Q: The target is an acylphosphatase from the Terrabacteria group: MAKDEDSPAAVAKAREEERLRLRAEIFGVVQGVGYRMFAQREATRLGLSGFVRNCEDGSVETVAEGPRRALEQYVDRLRAGPLGAEVRDLRVEWGPAQGSFQGFHIRD

The starting nanobody, numbered sequentially along its chain, is: QVQLQESGGGLVQAGGSLRLSCAASGNTSTIYTMGWYRQAPGKERELVASITFFGRTNYADSVKGRFTISRDNAKNTVYLQMNSLKPEDTAVYYCAASTSVRYPGGRGTVESWNYWGQGTQVTVSS

Predicted structure:
Amino acid sequence: MAKDEDSPAAVAKAREEERLRLRAEIFGVVQGVGYRMFAQREATRLGLSGFVRNCEDGSVETVAEGPRRALEQYVDRLRAGPLGAEVRDLRVEWGPAQGSFQGFHIRD
Amino acid sequence: QVQLQESGGGLVQAGGSLRLSCAASGNTSTIYTMGWYRQAPGKERELVASITFFGRTNYADSVKGRFTISRDNAKNTVYLQMNSLKPEDTAVYYCAASTSVRYPGGRGTVESWNYWGQGTQVTVSS
Repeated sequence: MAKDEDSPAAVAKAREEERLRLRAEIFGVVQGVGYRMFAQREATRLGLSGFVRNCEDGSVETVAEGPRRALEQYVDRLRAGPLGAEVRDLRVEWGPAQGSFQGFHIRD
Repeated sequence: QVQLQESGGGLVQAGGSLRLSCAASGNTSTIYTMGWYRQAPGKERELVASITFFGRTNYADSVKGRFTISRDNAKNTVYLQMNSLKPEDTAVYYCAASTSVRYPGGRGTVESWNYWGQGTQVTVSS
């Protein structure tokens, strides 16, 4: 009997591999400490597309698209930050992928 | 939109067990965290347990060791196994789901619970 793509195991795996989008706002000692370069390096390593930028209020904003597992790993790295950073608050909103980006870039 | 439907509540004697289920339907792909809140008469609604998509759990101190949250990602369903029930567990239990999460101070999580079920009554008689 051929394997059914709608089996519980296949459905669970497909959900793990769904492409999603997240937006995160990072607060704390996060500008002037190499945070944007750190985020770009981590997102690139994880195969994510999107951007990271400094905001006028002193926070960092990032938007990333990719597989659910890679995005969750990206959040873990954002929580840690580079040496010299202090992440006091991180806010993440999950949403559907929109296919809006090629590569991962620092923006201003 | 996401809809949440609880089931499994009821009347049980102290020391007994119940298993709550909550099925999510609709646009569920962006749900990251699901969980259970409860509210006893005259009290504030409190978090009982939560679970992320990949299985990281959090429990209220009052239920640790007695309740277990689990999640079936294929069915978009979360379960709460409640053992060793006490009269003080009597409450309406609400399923909740979140598409956003806040990480204050680098430890713990605070969810913005976007979606709520209608609730299911759990009554533990002495």

A: All structures and binding effects here, however believable, are computed rather than measured.

Q: What happens when the binder's CDR3 takes tyrosine 103 to aspartate and glycine 105 to isoleucine?

A: Predicted affinity is far lower, so the starting design remains the current lead. Binder Tyr103 rests against target Val75, Arg79, Leu90 and Val92, and the backbones of positions 103 and 105 hydrogen-bond to those of target Leu90 and Arg88. The candidate cannot be placed reliably. Trading a ring for a short acid may spoil the nonpolar contact, but the bulky isoleucine could also interfere.

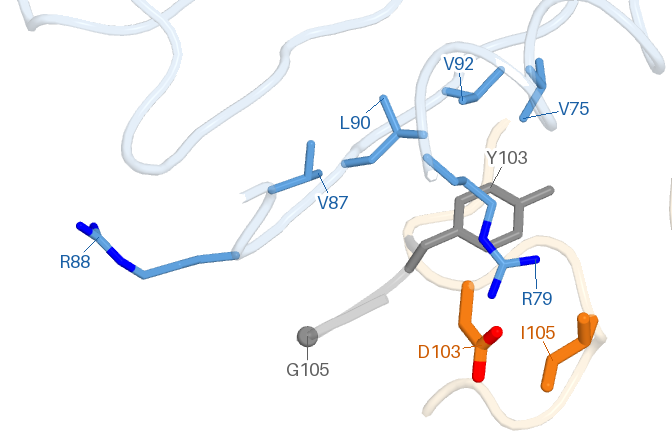
Tyrosine 103 to aspartate and glycine 105 to isoleucine are overlaid on the earlier pose, with old side chains gray, new ones orange, and target residues including Arg79, Arg88 and Leu90 blue. The close-ups each come from a single predicted structure, whose polar contacts are dashed; the text counts only contacts that most of the models share.

Q: What about threonine 30 to serine with glycine 105 to serine?

A: This pair is predicted to strengthen binding, and the candidate becomes the current lead. In CDR1, the smaller Ser30 still touches target Trp94 and Gly95 but lets go of Pro96. Binder Ser105 keeps the backbone bond to target Arg88. These small differences do not explain the gain.

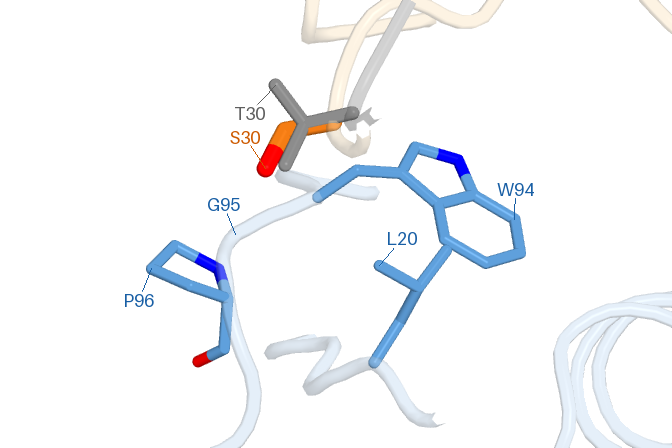
Threonine 30 to serine is shown beside target Trp94, Gly95 and Pro96.

Q: And serine 30 to threonine with threonine 99 to serine?

A: That candidate underperforms in silico and is dropped. Binder Thr30 regains target Pro96, while position 99 in CDR3 keeps its backbone bond to target Trp94 but loses a hydrogen bond to Glu93. Serine may hold its hydroxyl less steadily than threonine, though the reversal at 30 could contribute.

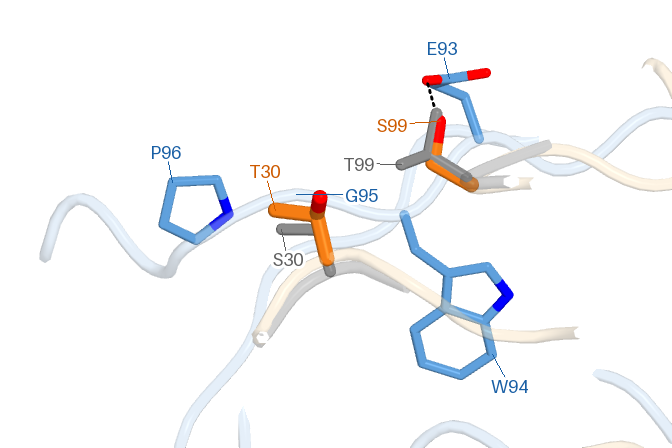
Serine 30 to threonine and threonine 99 to serine appear along target Glu93 through Pro96.

Q: How do threonine 28 to isoleucine and proline 104 to isoleucine fare?

A: Together they are expected to enhance affinity, and both join Ser30 and Ser105 in the current lead. Position 28 in CDR1 goes from no lasting contact to grazing target Arg15, while 104 in CDR3 only brushes target Arg88 and Asp89, as before. Binder Val101 gains contact with target Val92, as binder Tyr103 loses target Val75 and Val92. Removing proline may let the loop settle differently, but neither substitution can be credited alone.

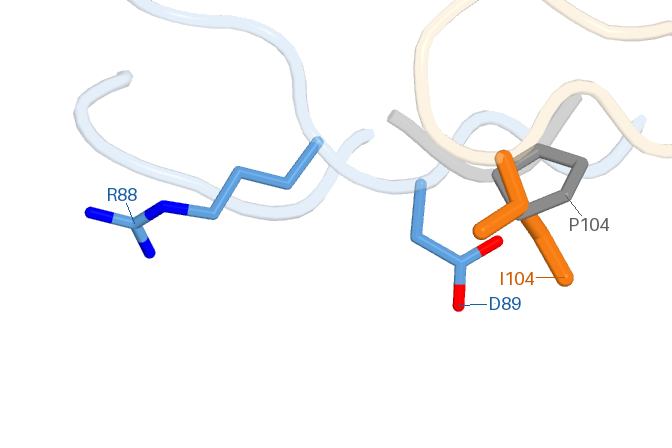
Proline 104 to isoleucine is drawn near target Arg88 and Asp89.

Q: What comes of serine 29 to asparagine and serine 100 to threonine?

A: They are predicted to weaken binding greatly. Position 29 in CDR1 keeps its backbone hydrogen bond to target Arg68, and 100 in CDR3 still lies against target Glu93. Elsewhere, despite some added packing, hydrogen bonds disappear from binder Thr99 to target Glu93 and from binder Gly106 to target Arg79. Slightly larger side chains may be enough to shift the loops.

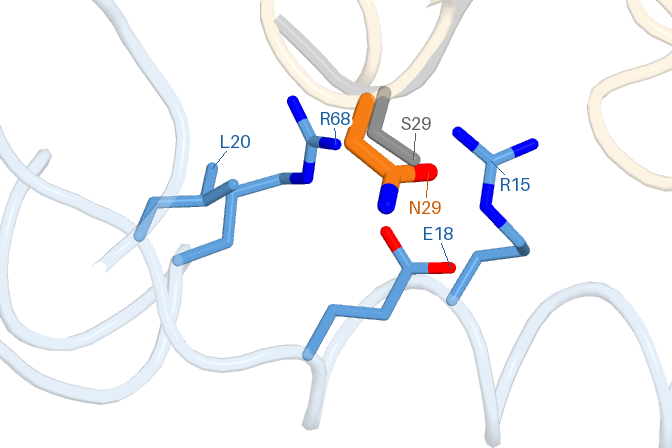
Serine 29 to asparagine is shown among target Arg15, Glu18 and Arg68.

Q: Suppose the substitutions are serine 30 to tyrosine and tyrosine 32 to leucine, both in CDR1?

A: Predicted affinity is much lower. Binder Tyr30 spans target Trp94 through Pro96, where the current lead's serine touches only Gly95. Binder Leu32 retains target Trp94 but loses the tyrosine's packing and hydrogen bond with Glu72. Binder Arg56, in CDR2, also loses the salt bridges it makes to target Glu72 and Asp76 in the current lead, suggesting that this acidic patch matters.

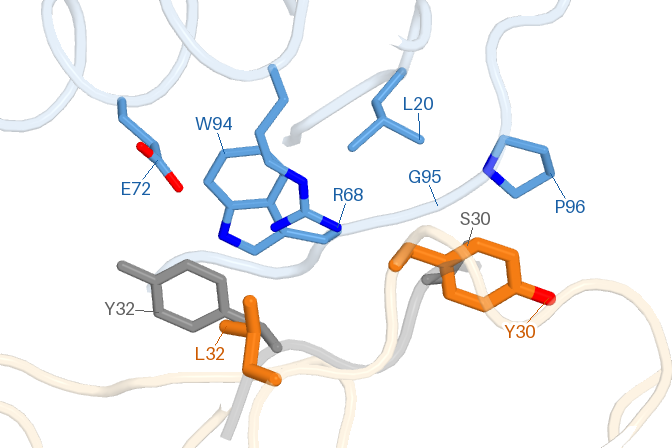
Serine 30 to tyrosine and tyrosine 32 to leucine appear with target Glu72, Trp94, Gly95 and Pro96.

Q: What about arginine 56 to lysine with glycine 106 to leucine?

A: This is expected to reduce affinity sharply, and no dependable bound arrangement emerges. Lysine keeps the charge but may not bridge target Glu72 and Asp76 as arginine's broad tip does. In CDR3, leucine could distort the backbone through which Gly106 bonds to target Arg79.

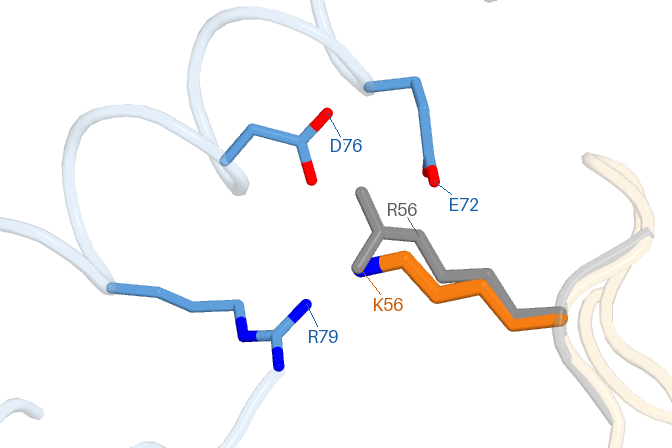
Arginine 56 to lysine is superimposed on the earlier pose near target Glu72, Asp76 and Arg79.

Q: And tyrosine 32 to tryptophan with tyrosine 103 to glycine?

A: The candidate underperforms badly in silico, with its placement uncertain. Tryptophan lacks the hydroxyl that suits binder Tyr32 to target Glu72, and glycine removes the ring lying against target Arg79 and Leu90. Either loss could be responsible.

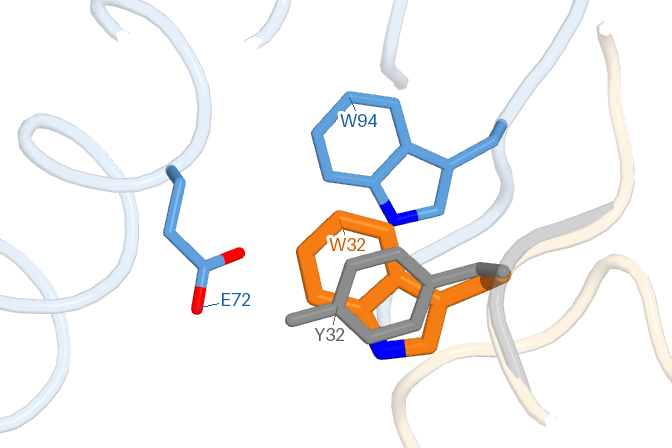
Tyrosine 32 to tryptophan is laid over the earlier pose beside target Glu72 and Trp94.

Q: What do valine 101 to leucine and isoleucine 104 to serine do in CDR3?

A: They are predicted to diminish binding substantially. Binder Leu101 keeps the backbone bond to target Val92 but loses valine's packing there. Binder Ser104 gains a hydrogen bond to target Asp89, yet binder Tyr103 stops packing against target Leu90, and binder Gly106 loses target Arg79. The new polar bond apparently cannot offset a poorer fit along the loop.

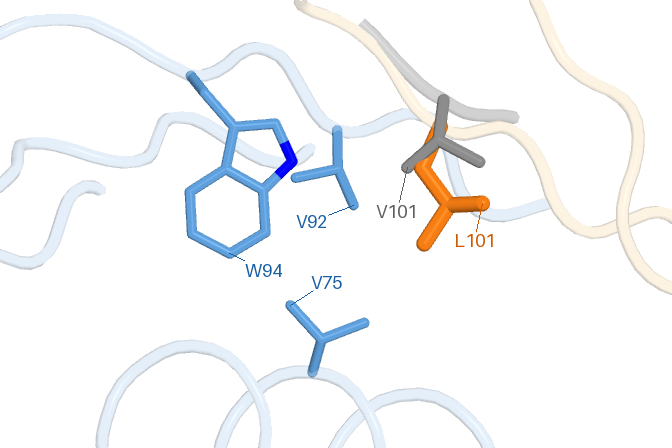
Valine 101 to leucine is shown with target Val75, Val92 and Trp94.

Q: How does isoleucine 28 to glutamate with serine 30 to phenylalanine compare?

A: Its predicted affinity is far lower than the current lead's. Binder Glu28 finds no stable partner, although isoleucine grazes the positive target Arg15. Binder Phe30 extends from target Gly95 onto Trp94 and Pro96, but binder Ser29 and Tyr32 lose their hydrogen bonds to target Arg68 and Glu72. As with tyrosine at 30, wider coverage accompanies lost polar contacts, perhaps because a ring displaces CDR1.

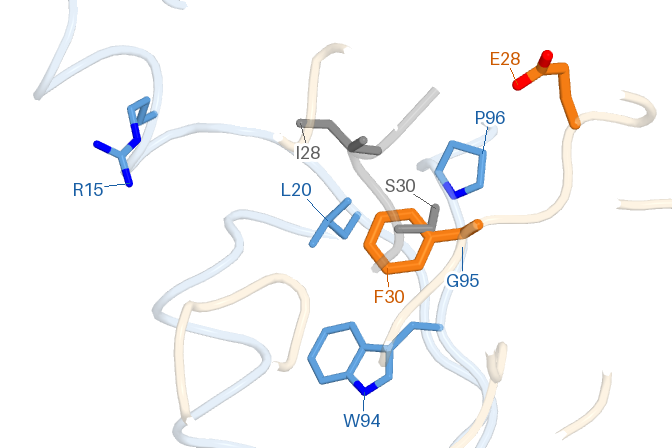
Serine 30 to phenylalanine and isoleucine 28 to glutamate appear with target Arg15, Trp94 and Pro96.

Q: What about serine 29 to lysine with tyrosine 103 to threonine?

A: The pair is predicted to weaken binding severely, and the modelled complex is too uncertain to assign contacts. Lysine adds positive charge where the binder backbone meets target Arg68, which could be repulsive. Threonine is probably too short to replace the ring against target Arg79 and Leu90.

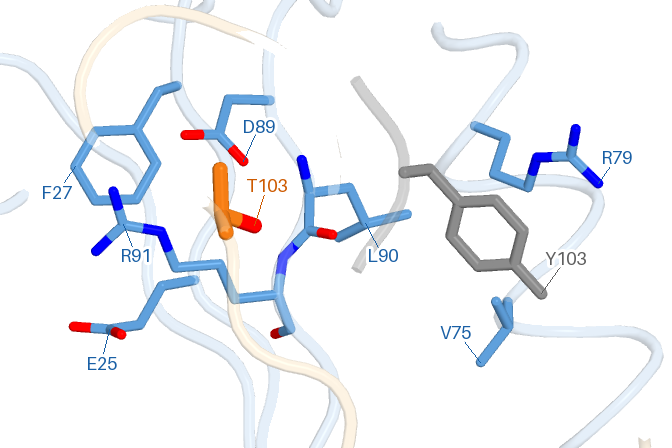
Tyrosine 103 to threonine is overlaid on the earlier pose near target Val75, Arg79 and Leu90.

Q: And arginine 56 to serine with isoleucine 104 to proline?

A: This candidate underperforms in silico by a wide margin. Binder Ser56 makes no sustained contact, forfeiting the salt bridges to target Glu72 and Asp76. The restored proline remains peripheral, and while neighbouring residues regain some packing, binder Gly106 loses its bond to target Arg79. Lost charge pairing is a likely cause, but the proline may share the blame.

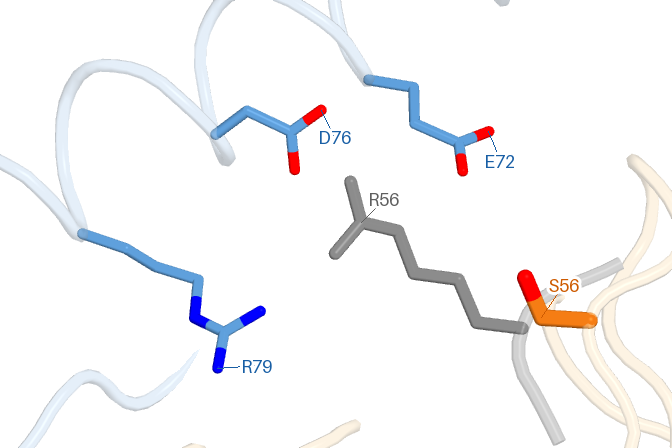
Arginine 56 to serine is drawn with target Glu72, Asp76 and Arg79.

Q: What happens with serine 30 to threonine and threonine 99 to asparagine?

A: Predicted affinity is about unchanged, and the current lead stays. Binder Thr30 adds target Trp94 and Pro96 to its contacts. Binder Asn99 preserves the bonds to target Glu93 and Trp94 and bonds further to the Trp94 backbone. These gains may be offset by binder Arg56 losing target Glu72 and binder Ser100 losing target Glu93.

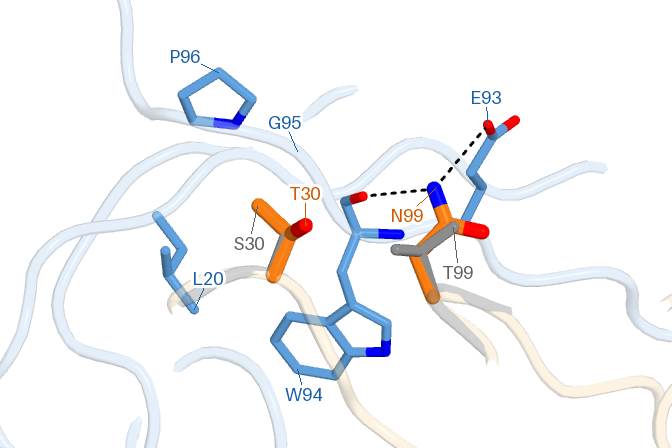
Serine 30 to threonine and threonine 99 to asparagine are shown along target Glu93 through Pro96.

Q: How about phenylalanine 53 to lysine with tyrosine 103 to phenylalanine?

A: They are expected to reduce affinity greatly. In CDR2, Phe53 lies against target Arg15, Glu16 and Arg68. Lysine gains a salt bridge to target Glu18 but keeps only Arg68 from that surface, bringing like charges together. CDR1 also loses its hydrogen bonds to target Arg68 and Glu72. Binder Phe103 keeps the tyrosine's contacts and adds target Val75, so the visible damage lies elsewhere, though that does not clear it.

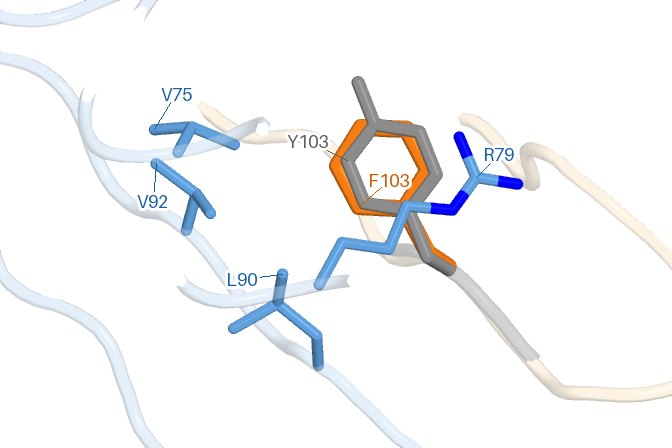
Tyrosine 103 to phenylalanine appears among target Val75, Arg79, Leu90 and Val92.

Q: What of arginine 102 to lysine with tyrosine 103 to tryptophan?

A: Predicted affinity is far lower, with no trustworthy placement. In CDR3, Arg102 forms a salt bridge with target Asp89 and lies against target Arg91. Lysine preserves charge and tryptophan preserves aromatic character, so exact shape may matter at one or both positions.

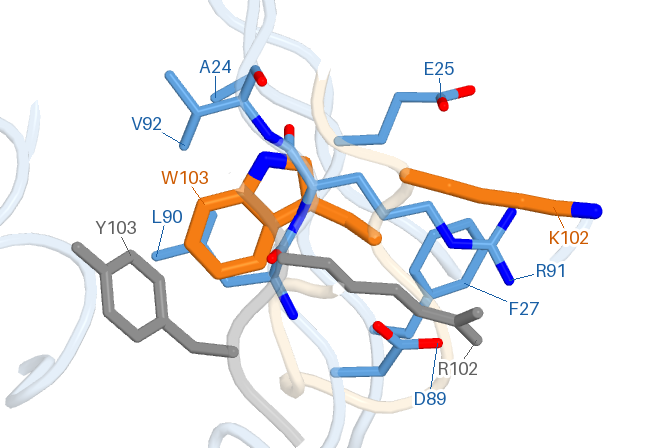
Tyrosine 103 to tryptophan and arginine 102 to lysine are superimposed on the earlier pose along target Asp89 through Val92.

Q: And arginine 102 to glutamate with tyrosine 103 to phenylalanine?

A: This combination is predicted to diminish binding steeply, and its bound position is unresolved. Glutamate might suit target Arg91, but it would face a like charge in Asp89, the arginine's salt-bridge partner. That repulsion is a plausible cause, though the missing hydroxyl at 103 may also count.

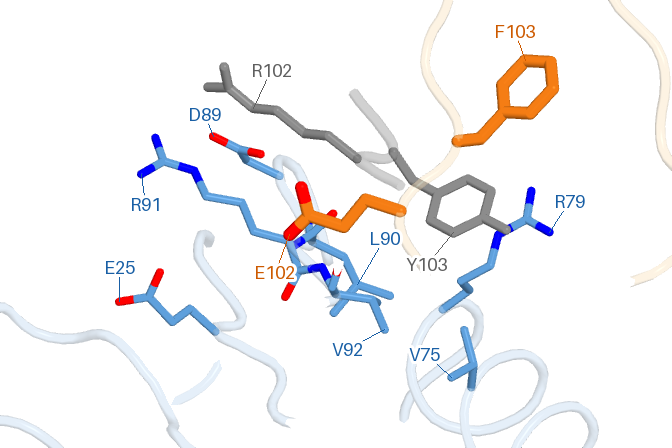
Tyrosine 103 to phenylalanine and arginine 102 to glutamate are laid over the earlier pose near target Arg79, Asp89 and Arg91.

Q: What if tyrosine 32 to phenylalanine accompanies tyrosine 103 to phenylalanine?

A: The candidate underperforms heavily in silico. Both rings keep their packing, and binder Phe103 adds target Val75. However, binder Phe32 cannot hydrogen-bond to target Glu72, and binder Arg56 loses its bridges to target Glu72 and Asp76. The candidate with leucine at 32 shows the same losses, suggesting that the Tyr32 hydroxyl helps organize this polar network, although its effect is not isolated.

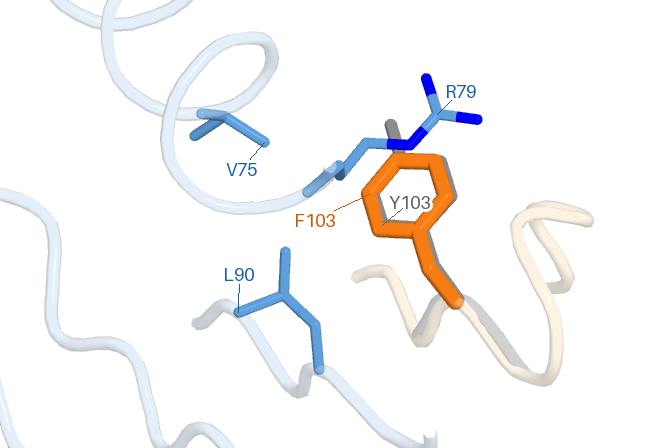
Tyrosine 103 to phenylalanine is shown beside target Val75, Arg79 and Leu90.

Q: How do serine 29 to tyrosine and phenylalanine 54 to lysine fare?

A: They are predicted to weaken binding markedly. Binder Tyr29 keeps the backbone bond to target Arg68 and adds contact with Arg15 and Glu18. In CDR2, however, Lys54 merely skims target Glu72, whereas phenylalanine covers Glu16, Arg68, Arg69 and Glu72. Binder Tyr32 and Arg56 lose target Glu72 too. This charged surface seems to favor a ring lying across the carbon portions of its side chains.

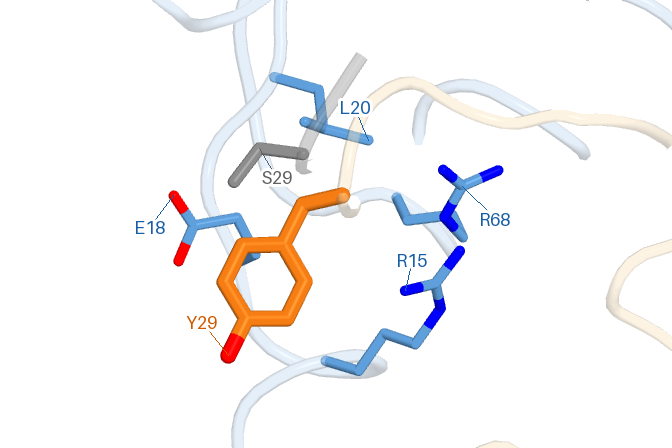
Serine 29 to tyrosine is drawn with target Arg15, Glu18 and Arg68.

Q: What about serine 100 to proline with isoleucine 104 to serine?

A: That is expected to reduce affinity drastically, and the candidate has no reliable bound structure. Binder Ser100 touches target Glu93, between residues whose backbones pair with target Trp94 and Val92. Proline restricts backbone shape and could upset that pairing. Serine at 104 may contribute too, since both candidates carrying it fare poorly.

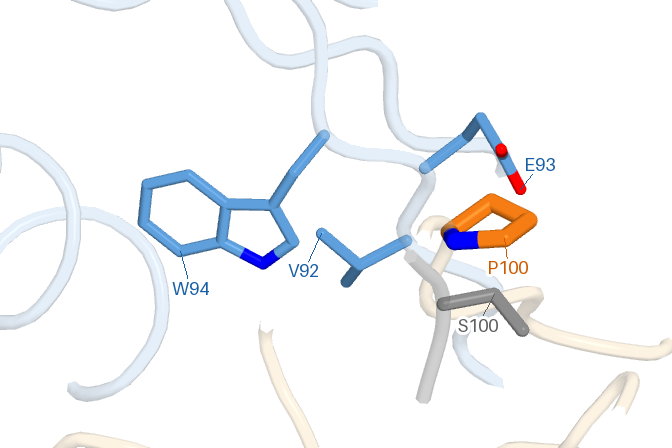
Serine 100 to proline is overlaid on the earlier pose beside target Val92, Glu93 and Trp94.

Q: Which design comes out best overall?

A: It is the current lead, carrying threonine 28 to isoleucine, threonine 30 to serine, proline 104 to isoleucine and glycine 105 to serine. Its predicted affinity is far higher than the starting design's, and its interface is modelled with confidence.

Its sequence is: QVQLQESGGGLVQAGGSLRLSCAASGNISSIYTMGWYRQAPGKERELVASITFFGRTNYADSVKGRFTISRDNAKNTVYLQMNSLKPEDTAVYYCAASTSVRYISGRGTVESWNYWGQGTQVTVSS

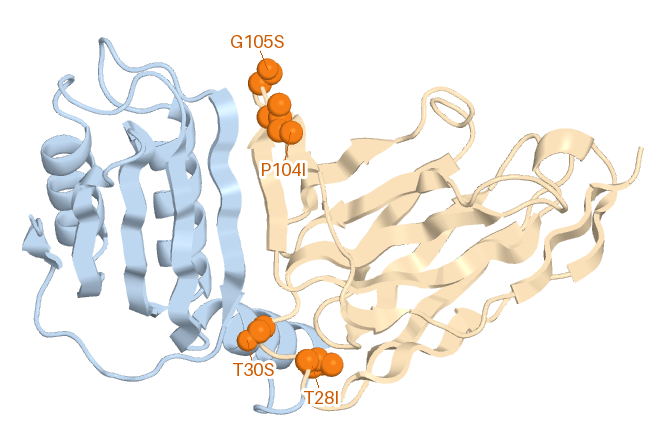
The whole final complex shows the target in pale blue and the binder in pale orange, with side chains that differ from the start as orange spheres.

Q: What does this target want from a binder?

A: The predictions favor a CDR3 whose backbone pairs with the target strand, through binder positions 99, 101, 103 and 105 opposite target Trp94, Val92, Leu90 and Arg88. Side-chain preferences are inferences, because the substitutions come in pairs. They point to threonine or perhaps asparagine at 99 to reach target Glu93, serine at 100, valine at 101, arginine at 102 for target Asp89, and tyrosine at 103 and glycine at 106 beside target Arg79.

Against the target's helices, they favor the rings of binder Phe53 and Phe54, the hydroxyl of binder Tyr32 for target Glu72, and binder Arg56 for target Glu72 and Asp76. Small serines suit binder positions 29 and 30, while framework Asn73, Ala74 and Asn76 add contacts around target Pro8, Val11 and Arg15.

The predicted gains come from modest changes beside the main contacts. The predictions disfavor candidates that replace the binder's interface aromatics or arginines, even conservatively, put rings at 29 or 30, or place proline at 100. Extra packing is a poor trade when established hydrogen bonds and salt bridges disappear with it.